The target is Ribonuclease VapC.

Target sequence: MKYLLDTNVLVDYLRKNVRINEDVLESGAGISILTQGELYYGAFKSKAPEVNLVLIDDMISEYGFPVIDIDDKAVLEYARVKANLEEKGKRLEDLDLLIAASALSIKLTLVTRNVKHFERIKGLKLLRV

Starting minibinder sequence: SLDAAERILNAYEERIRGHPRPRRTAQRARNALAKIRAGGLSPEERADYENALSMWMDMLIEQVARL

The predicted pose of the binder on its target:
Amino acid sequence: MKYLLDTNVLVDYLRKNVRINEDVLESGAGISILTQGELYYGAFKSKAPEVNLVLIDDMISEYGFPVIDIDDKAVLEYARVKANLEEKGKRLEDLDLLIAASALSIKLTLVTRNVKHFERIKGLKLLRV
Amino acid sequence: SLDAAERILNAYEERIRGHPRPRRTAQRARNALAKIRAGGLSPEERADYENALSMWMDMLIEQVARL
């Protein structure tokens, strides 16, 4: 597995039918459990939660995305990155920091539309979409 | 269109018999199609169901191609 998909990549697929790059899928792509949670949150905010919840689960199953838990190594990376950014007077939301820290902890490339958002994180590999 | 989706579902019905994954996807699509046709949805609800139908139809077509 080489890639971690950011939440917005999956939202774009589910809402705008923006296809996920086939080379990324073939090389192996996963999602954070936090991304799964953000997708479910979006479904509960929608006007038809029941159909959107099923669609999210079916997408994860169809692509065979491994769902990556937040473990102690990810939490350690999160703490390091957060402290480093704060020393530089910079901030990111905690969910974004935890997703980035998960990618760092297991050396995945984060696939995102928002490279400028994540480029502040030293050592994080990014693939812009 | 809703009619185009139904024609595809009907055309695949025999092909997917005995294959649980495309059968489940087809059932999802049929349920969404039925919900849209029954009416009573707000415009936003209908848009959500139409999007879901479109996504399940795309999945089904890919699944059938791999049979």

All structures and outcomes here are computed predictions, not experimental measurements.

## Trial 1

Problem: True or false: the binder's Met59Phe variant would outperform the starting design in binding the target.

Solution: True, it is predicted to outperform it. Position 59, on binder helix 3, rests against target Asp58, Met59 and Glu62 with either side chain. Since the partners are the same, the larger, more rigid ring may simply fill the space better. This variant becomes the template, the best design so far, on which further replacements are made.

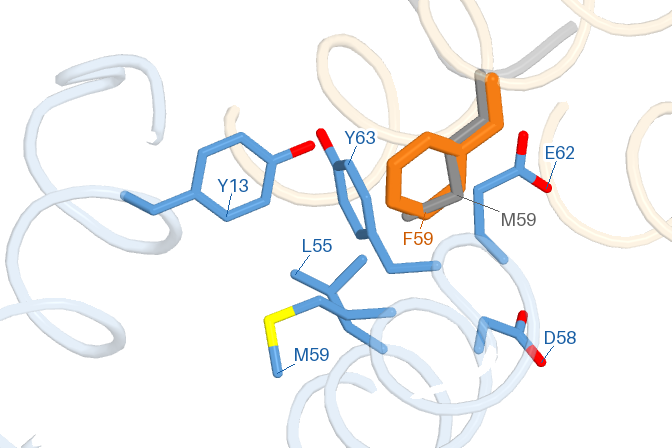
Met59Phe, with the old side chain gray and the new one orange, among target Leu55, Asp58, Met59 and Glu62 in blue. These views use one predicted model apiece and draw its polar contacts as dashes; the description keeps to bonds found in a majority of the models.

## Trial 2

Problem: With Asp48Glu and Trp56Tyr, does the binder hold the target more tightly than the template does?

Solution: Yes, more tightly, by prediction. On binder helix 3, Glu48 keeps the salt bridge to target Arg15 and the hydrogen bond to Asn52, and lies against Lys47 and Ala48 without aspartate's bonds to their backbone. Binder Tyr56 retains tryptophan's hydrogen bond to target Asp58 but gives up Val51 and Val54. These contacts do not show which replacement helps. Both enter the template.

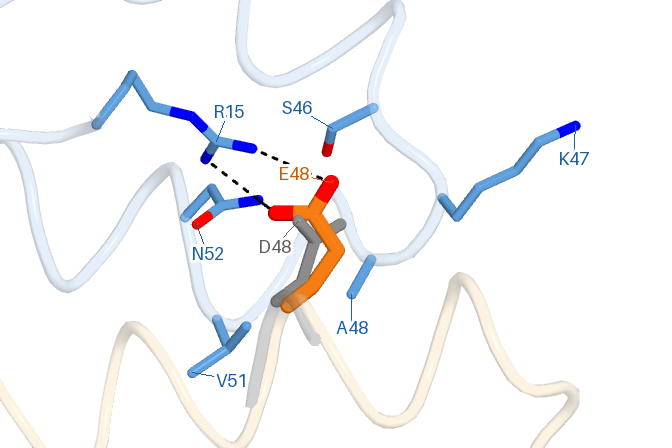
Asp48Glu beside target Arg15, Lys47, Ala48 and Asn52.

## Trial 3

Problem: What is the expected binding outcome of Ala32Val with Glu62Arg?

Solution: Probably improved binding. Neither original residue has a steady target partner, and Val32, on binder helix 2, only grazes target Val51. Binder Arg62, on helix 3, forms salt bridges with target Glu22 and Glu62 and leans on Tyr63. Reversing a negative charge beside this acidic patch is the likelier cause, though it is not tested alone. Both replacements join the template.

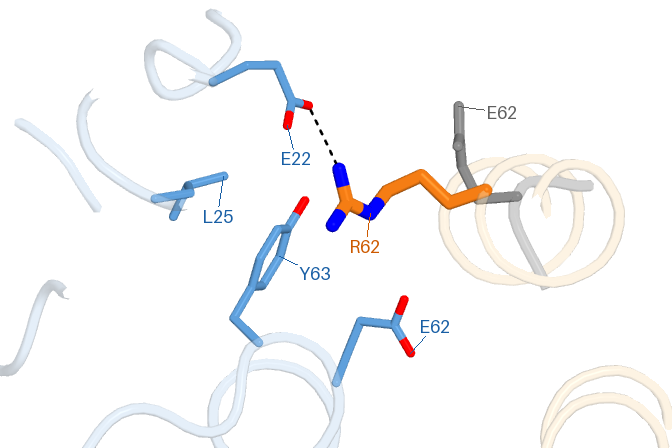
Glu62Arg beside target Glu22, Leu25, Glu62 and Tyr63.

## Trial 4

Problem: Would Tyr56Arg with Asp58Val tighten or loosen the binder's grip on the target?

Solution: Loosen it greatly, the prediction says. Binder Arg56 gains a salt bridge to target Asp58 but lacks tyrosine's packing against Leu55. Nearby on helix 3, the binder's own Asp58 hydrogen-bonds to target Tyr13 and pairs with Arg19, and nonpolar valine can do neither. Either loss could be responsible. The template stands.

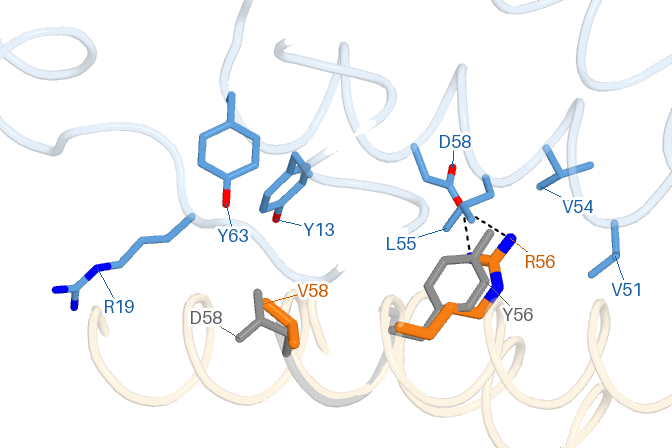
Tyr56Arg and Asp58Val with target Tyr13, Arg19, Leu55 and Asp58.

## Trial 5

Problem: Classify the effect of Glu45Asp with Phe59Ile on binding as increased, decreased or unchanged.

Solution: Predicted binding is sharply decreased. In the template, binder Phe59 spans target Tyr13, Leu55, Asp58, Met59 and Glu62, whereas the shorter, branched isoleucine reaches only Glu62. Earlier on helix 3, shortening binder Glu45 nearly removes its contact with target Lys47. Lost reach plausibly matters at both sites, but their shares are unknown. Neither replacement is kept.

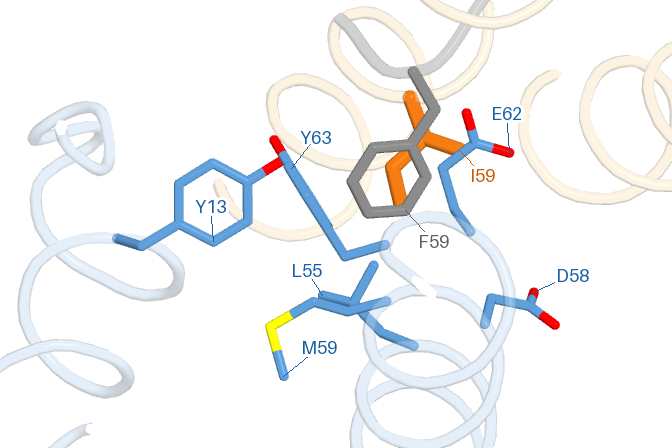
Phe59Ile among target Tyr13, Leu55, Asp58, Met59 and Glu62.

## Trial 6

Problem: Is there any binding penalty from Arg62Lys?

Solution: Essentially none is predicted, and no bonus either. Binder Lys62 loses the salt bridges to target Glu22 and Glu62 and the contact with Tyr63, and sits near the like-charged target Arg19. The contacts do not explain the tie. Perhaps a positive charge near the acidic patch matters more than exact pairing. The template keeps arginine.

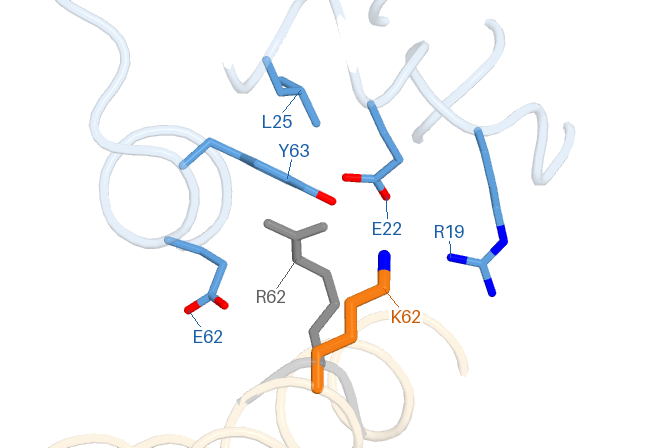
Arg62Lys beside target Arg19, Glu22, Glu62 and Tyr63.

## Trial 7

Problem: True or false: a variant with Tyr49Ala and Arg66Glu would outperform the template.

Solution: False, it is predicted to underperform by a wide margin. Binder Tyr49, on helix 3, covers target Ala48 and Val51, which alanine leaves uncovered. At the end of that helix, binder Arg66 only brushes target Glu22, and glutamate finds no lasting partner. Losing the ring seems the main cost, although another negative charge near the acidic patch could contribute. Both are discarded.

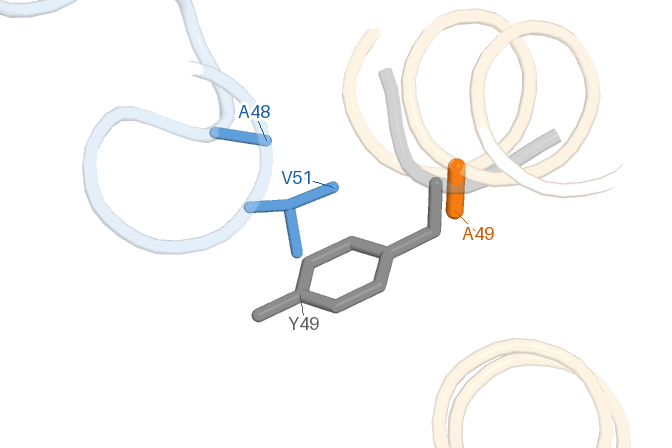
Tyr49Ala beside target Ala48 and Val51.

## Trial 8

Problem: Does the variant with Arg28Lys and Tyr56Phe bind more tightly than the template?

Solution: No, it is modelled to bind about as tightly. On binder helix 2, Lys28 preserves the salt bridge to target Asp58 and the contact with Val54. Binder Phe56 forfeits the hydrogen bond to target Asp58 but adds packing against Val51 and Val54, which may compensate for the missing hydroxyl. The template is unchanged.

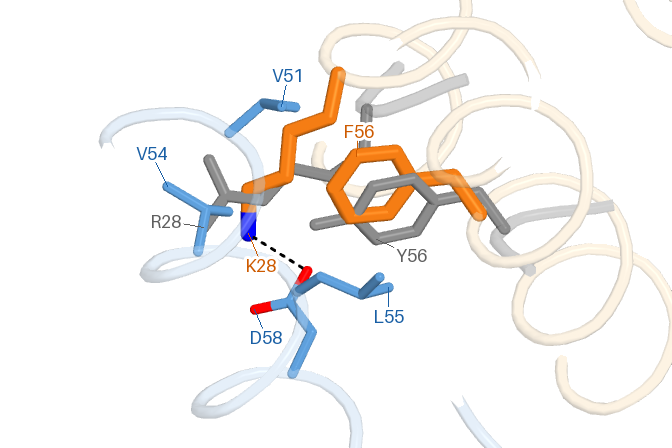
Tyr56Phe and Arg28Lys with target Val51, Val54, Leu55 and Asp58.

## Trial 9

Problem: What binding outcome is expected from Asn51Glu with Arg66Ser?

Solution: Probably diminished binding. Binder Asn51, on helix 3, hydrogen-bonds to the backbone of target Leu14. Glutamate has no amide to donate such a bond and merely skims target Leu14 and Arg15. Binder Ser66 gives up only a faint contact with target Glu22, so the lost hydrogen bond is the more likely cause, though not an isolated one. Neither is adopted.

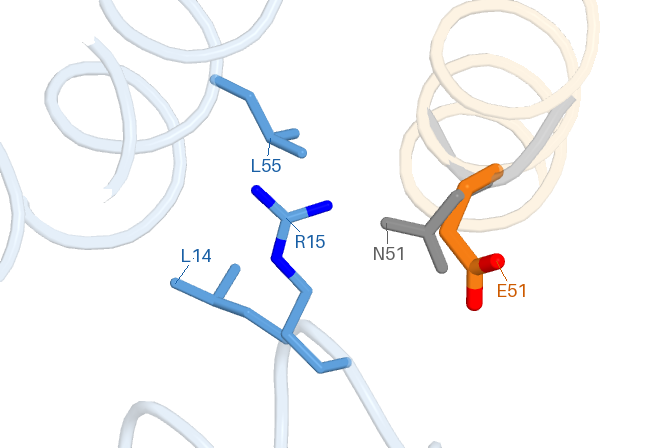
Asn51Glu beside target Leu14, Arg15 and Leu55.

## Trial 10

Problem: Would Tyr49Phe with Ala52Val tighten or loosen the grip?

Solution: Likely neither, according to the prediction. Binder Phe49 covers target Ala48 and Val51 as tyrosine does, suggesting that the ring matters more than its hydroxyl. A turn further along helix 3, binder position 52 meets target Val51 as either alanine or valine. The template keeps Tyr49 and Ala52.

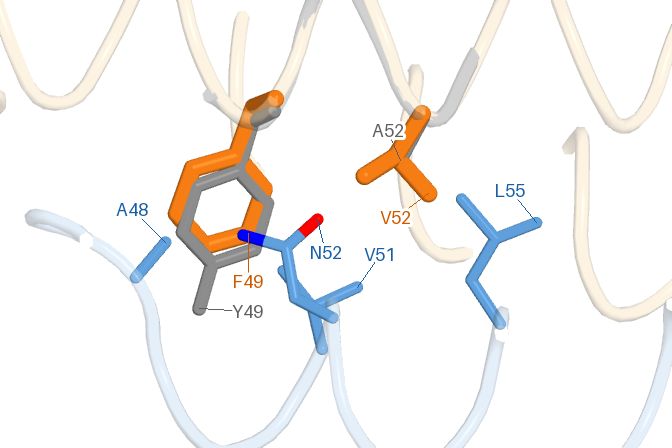
Tyr49Phe and Ala52Val with target Ala48, Val51, Asn52 and Leu55.

## Trial 11

Problem: Is binding increased, decreased or unchanged by Phe59Asn?

Solution: Decreased, as computed. Binder Asn59 makes a hydrogen bond to target Tyr13 but surrenders the ring's broad packing, including that against target Leu55 and Met59. Neighboring binder Met55 also loses target Leu14. A small polar side chain appears to be a poor match for this partly hydrophobic surface, even with a new bond. Phe59 stays.

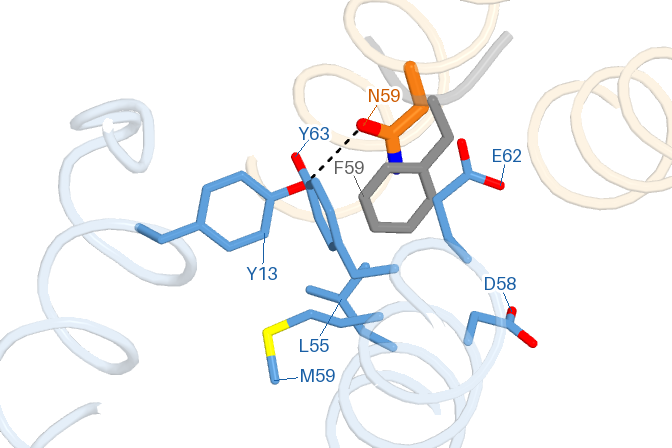
Phe59Asn among target Tyr13, Leu55, Met59 and Glu62.

## Trial 12

Problem: Do Glu45Ala and Phe59Met together carry any binding penalty?

Solution: No appreciable penalty is predicted, nor any bonus. Binder Ala45 still touches target Lys47, while binder Met59 reaches only target Met59 and Glu62. Because phenylalanine beats methionine in Trial 1, the tie is not obvious from the contacts. Alanine may offset a loss, or the ring's advantage may depend on its neighbors. The template remains as it is.

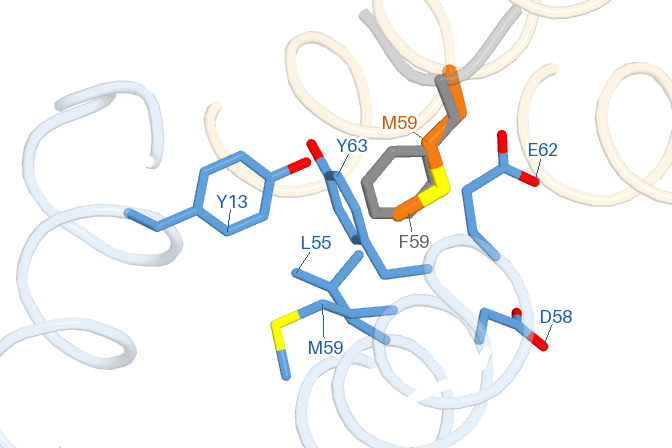
Phe59Met among target Tyr13, Leu55, Met59 and Glu62.

## Trial 13

Problem: True or false: combining Glu45Asp and Arg62Tyr would give better binding than the template.

Solution: False, predicted binding is much weaker. Uncharged binder Tyr62 has no stable contact where arginine engages target Glu22, Glu62 and Tyr63, and binder Asp45 again hardly reaches target Lys47. Losing the positive charge is a plausible cause, but Glu45Asp also accompanies the large drop in Trial 5 and cannot be cleared. Both are dropped.

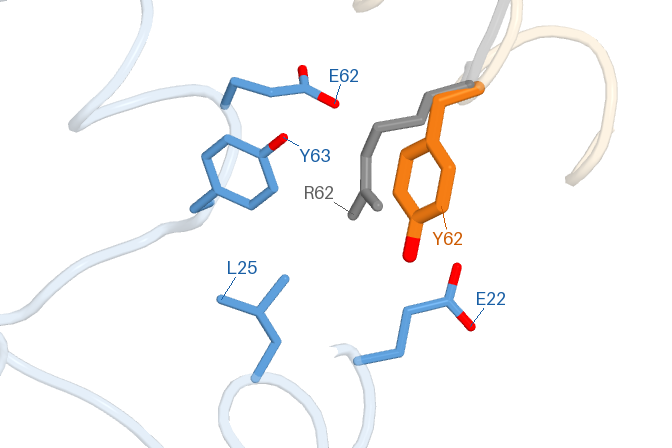
Arg62Tyr beside target Glu22, Leu25, Glu62 and Tyr63.

## Trial 14

Problem: Does the Ala52Gly variant bind the target more tightly than the template does?

Solution: No, it is expected to bind less tightly. The methyl group of binder Ala52 sits against target Val51, whereas glycine makes only glancing contact with Val51 and Leu55. Binder Phe59 also loses target Tyr13. Glycine probably leaves a gap, and its flexibility may make the helix less stable. Ala52 is retained.

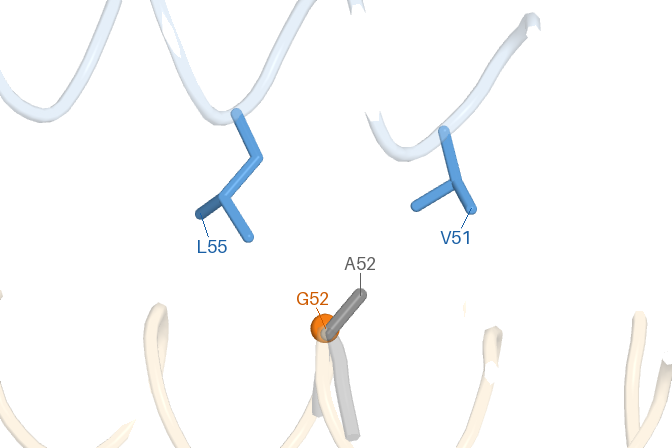
Ala52Gly beside target Val51 and Leu55.

## Trial 15

Problem: What is the expected effect on binding of Glu48Gln with Arg62Ser?

Solution: Probably much diminished binding. Binder Gln48 keeps the hydrogen bond to target Asn52 and adds bonds to the backbone of Lys47 and Ala48, but loses the salt bridge to Arg15. Binder Ser62 scarcely reaches target Glu62. Each replacement removes a charge that complements the target, and the added hydrogen bonds apparently cannot make up the combined loss. Neither is carried forward.

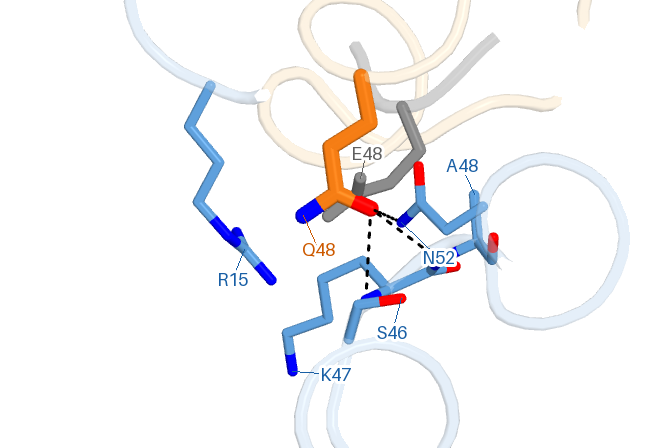
Glu48Gln beside target Arg15, Lys47, Ala48 and Asn52.

## Trial 16

Problem: Would the grip tighten or loosen with Ala52Phe and Arg62Tyr?

Solution: It is predicted to loosen markedly. Binder Phe52 extends beyond target Val51 to Ala48, Asn52 and Leu55, while binder Tyr62 lies against target Glu62 with no salt bridge. As in Trial 13, the missing positive charge is a suspect, though a bulky ring in alanine's place could also crowd the interface. The template takes neither.

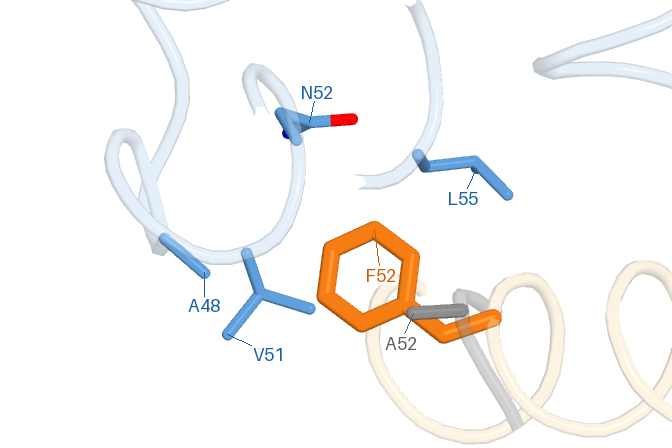
Ala52Phe among target Ala48, Val51, Asn52 and Leu55.

## Trial 17

Problem: Classify binding after Met55Gly and Tyr56Phe as increased, decreased or unchanged.

Solution: Decreased, in the prediction. Binder Met55, on helix 3, nestles against target Tyr13, Leu14 and Leu55, and glycine keeps only a trace of the Leu55 contact. Binder Phe56 still meets target Leu55 and Asp58, without the hydrogen bond. Since Tyr56Phe is tolerated alongside Arg28Lys in Trial 8, removing methionine is the more probable cause. Both are set aside.

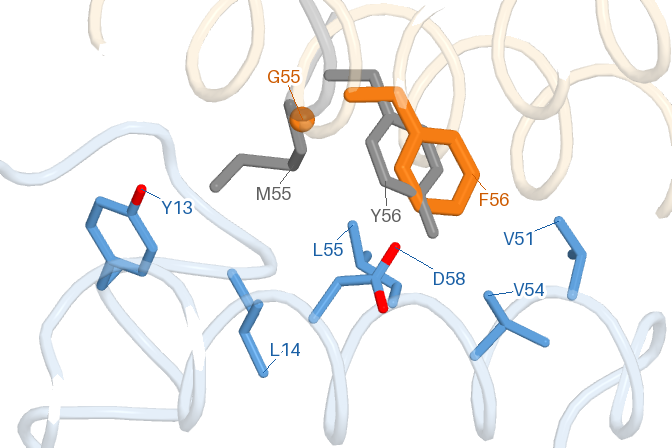
Tyr56Phe and Met55Gly with target Tyr13, Leu14, Val54, Leu55 and Asp58.

## What the predictions favor

The best design is the template from Trial 3, carrying Ala32Val, Asp48Glu, Trp56Tyr, Met59Phe and Glu62Arg. It is predicted to bind far better than the starting design, and its interface is modelled with confidence.

Final sequence: SLDAAERILNAYEERIRGHPRPRRTAQRARNVLAKIRAGGLSPEERAEYENALSMYMDFLIRQVARL

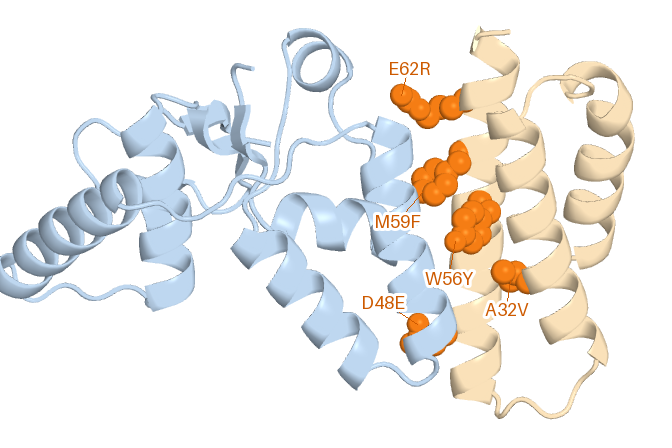
The final complex, with the target pale blue, the binder pale orange and side chains that differ from the start as orange spheres.

Binder helix 3 carries most of the interface. Against target Tyr13, Val51, Leu55 and Met59, the predictions favor nonpolar packing: tyrosine or phenylalanine at binder positions 49 and 56, alanine or valine at 52, methionine at 55, and phenylalanine at 59, where methionine can also serve alongside Ala45.

Around this core they favor complementary polar groups. Binder position 48 suits an acid facing target Arg15, and position 62 suits arginine or lysine near target Glu22 and Glu62. The best design also keeps binder Asn51 against the backbone of target Leu14, binder Asp58 against target Tyr13 and Arg19, and binder Arg21 and Arg28 against target Glu62 and Asp58, respectively.

The predictions directly disfavor glycine at binder position 52 and asparagine at 59. Less certainly, because the evidence comes from paired replacements, they disfavor removing the charge at 48, 58 or 62, stripping the side chain at 49 or 55, and placing aspartate at 45, glutamate at 51, arginine at 56 or isoleucine at 59.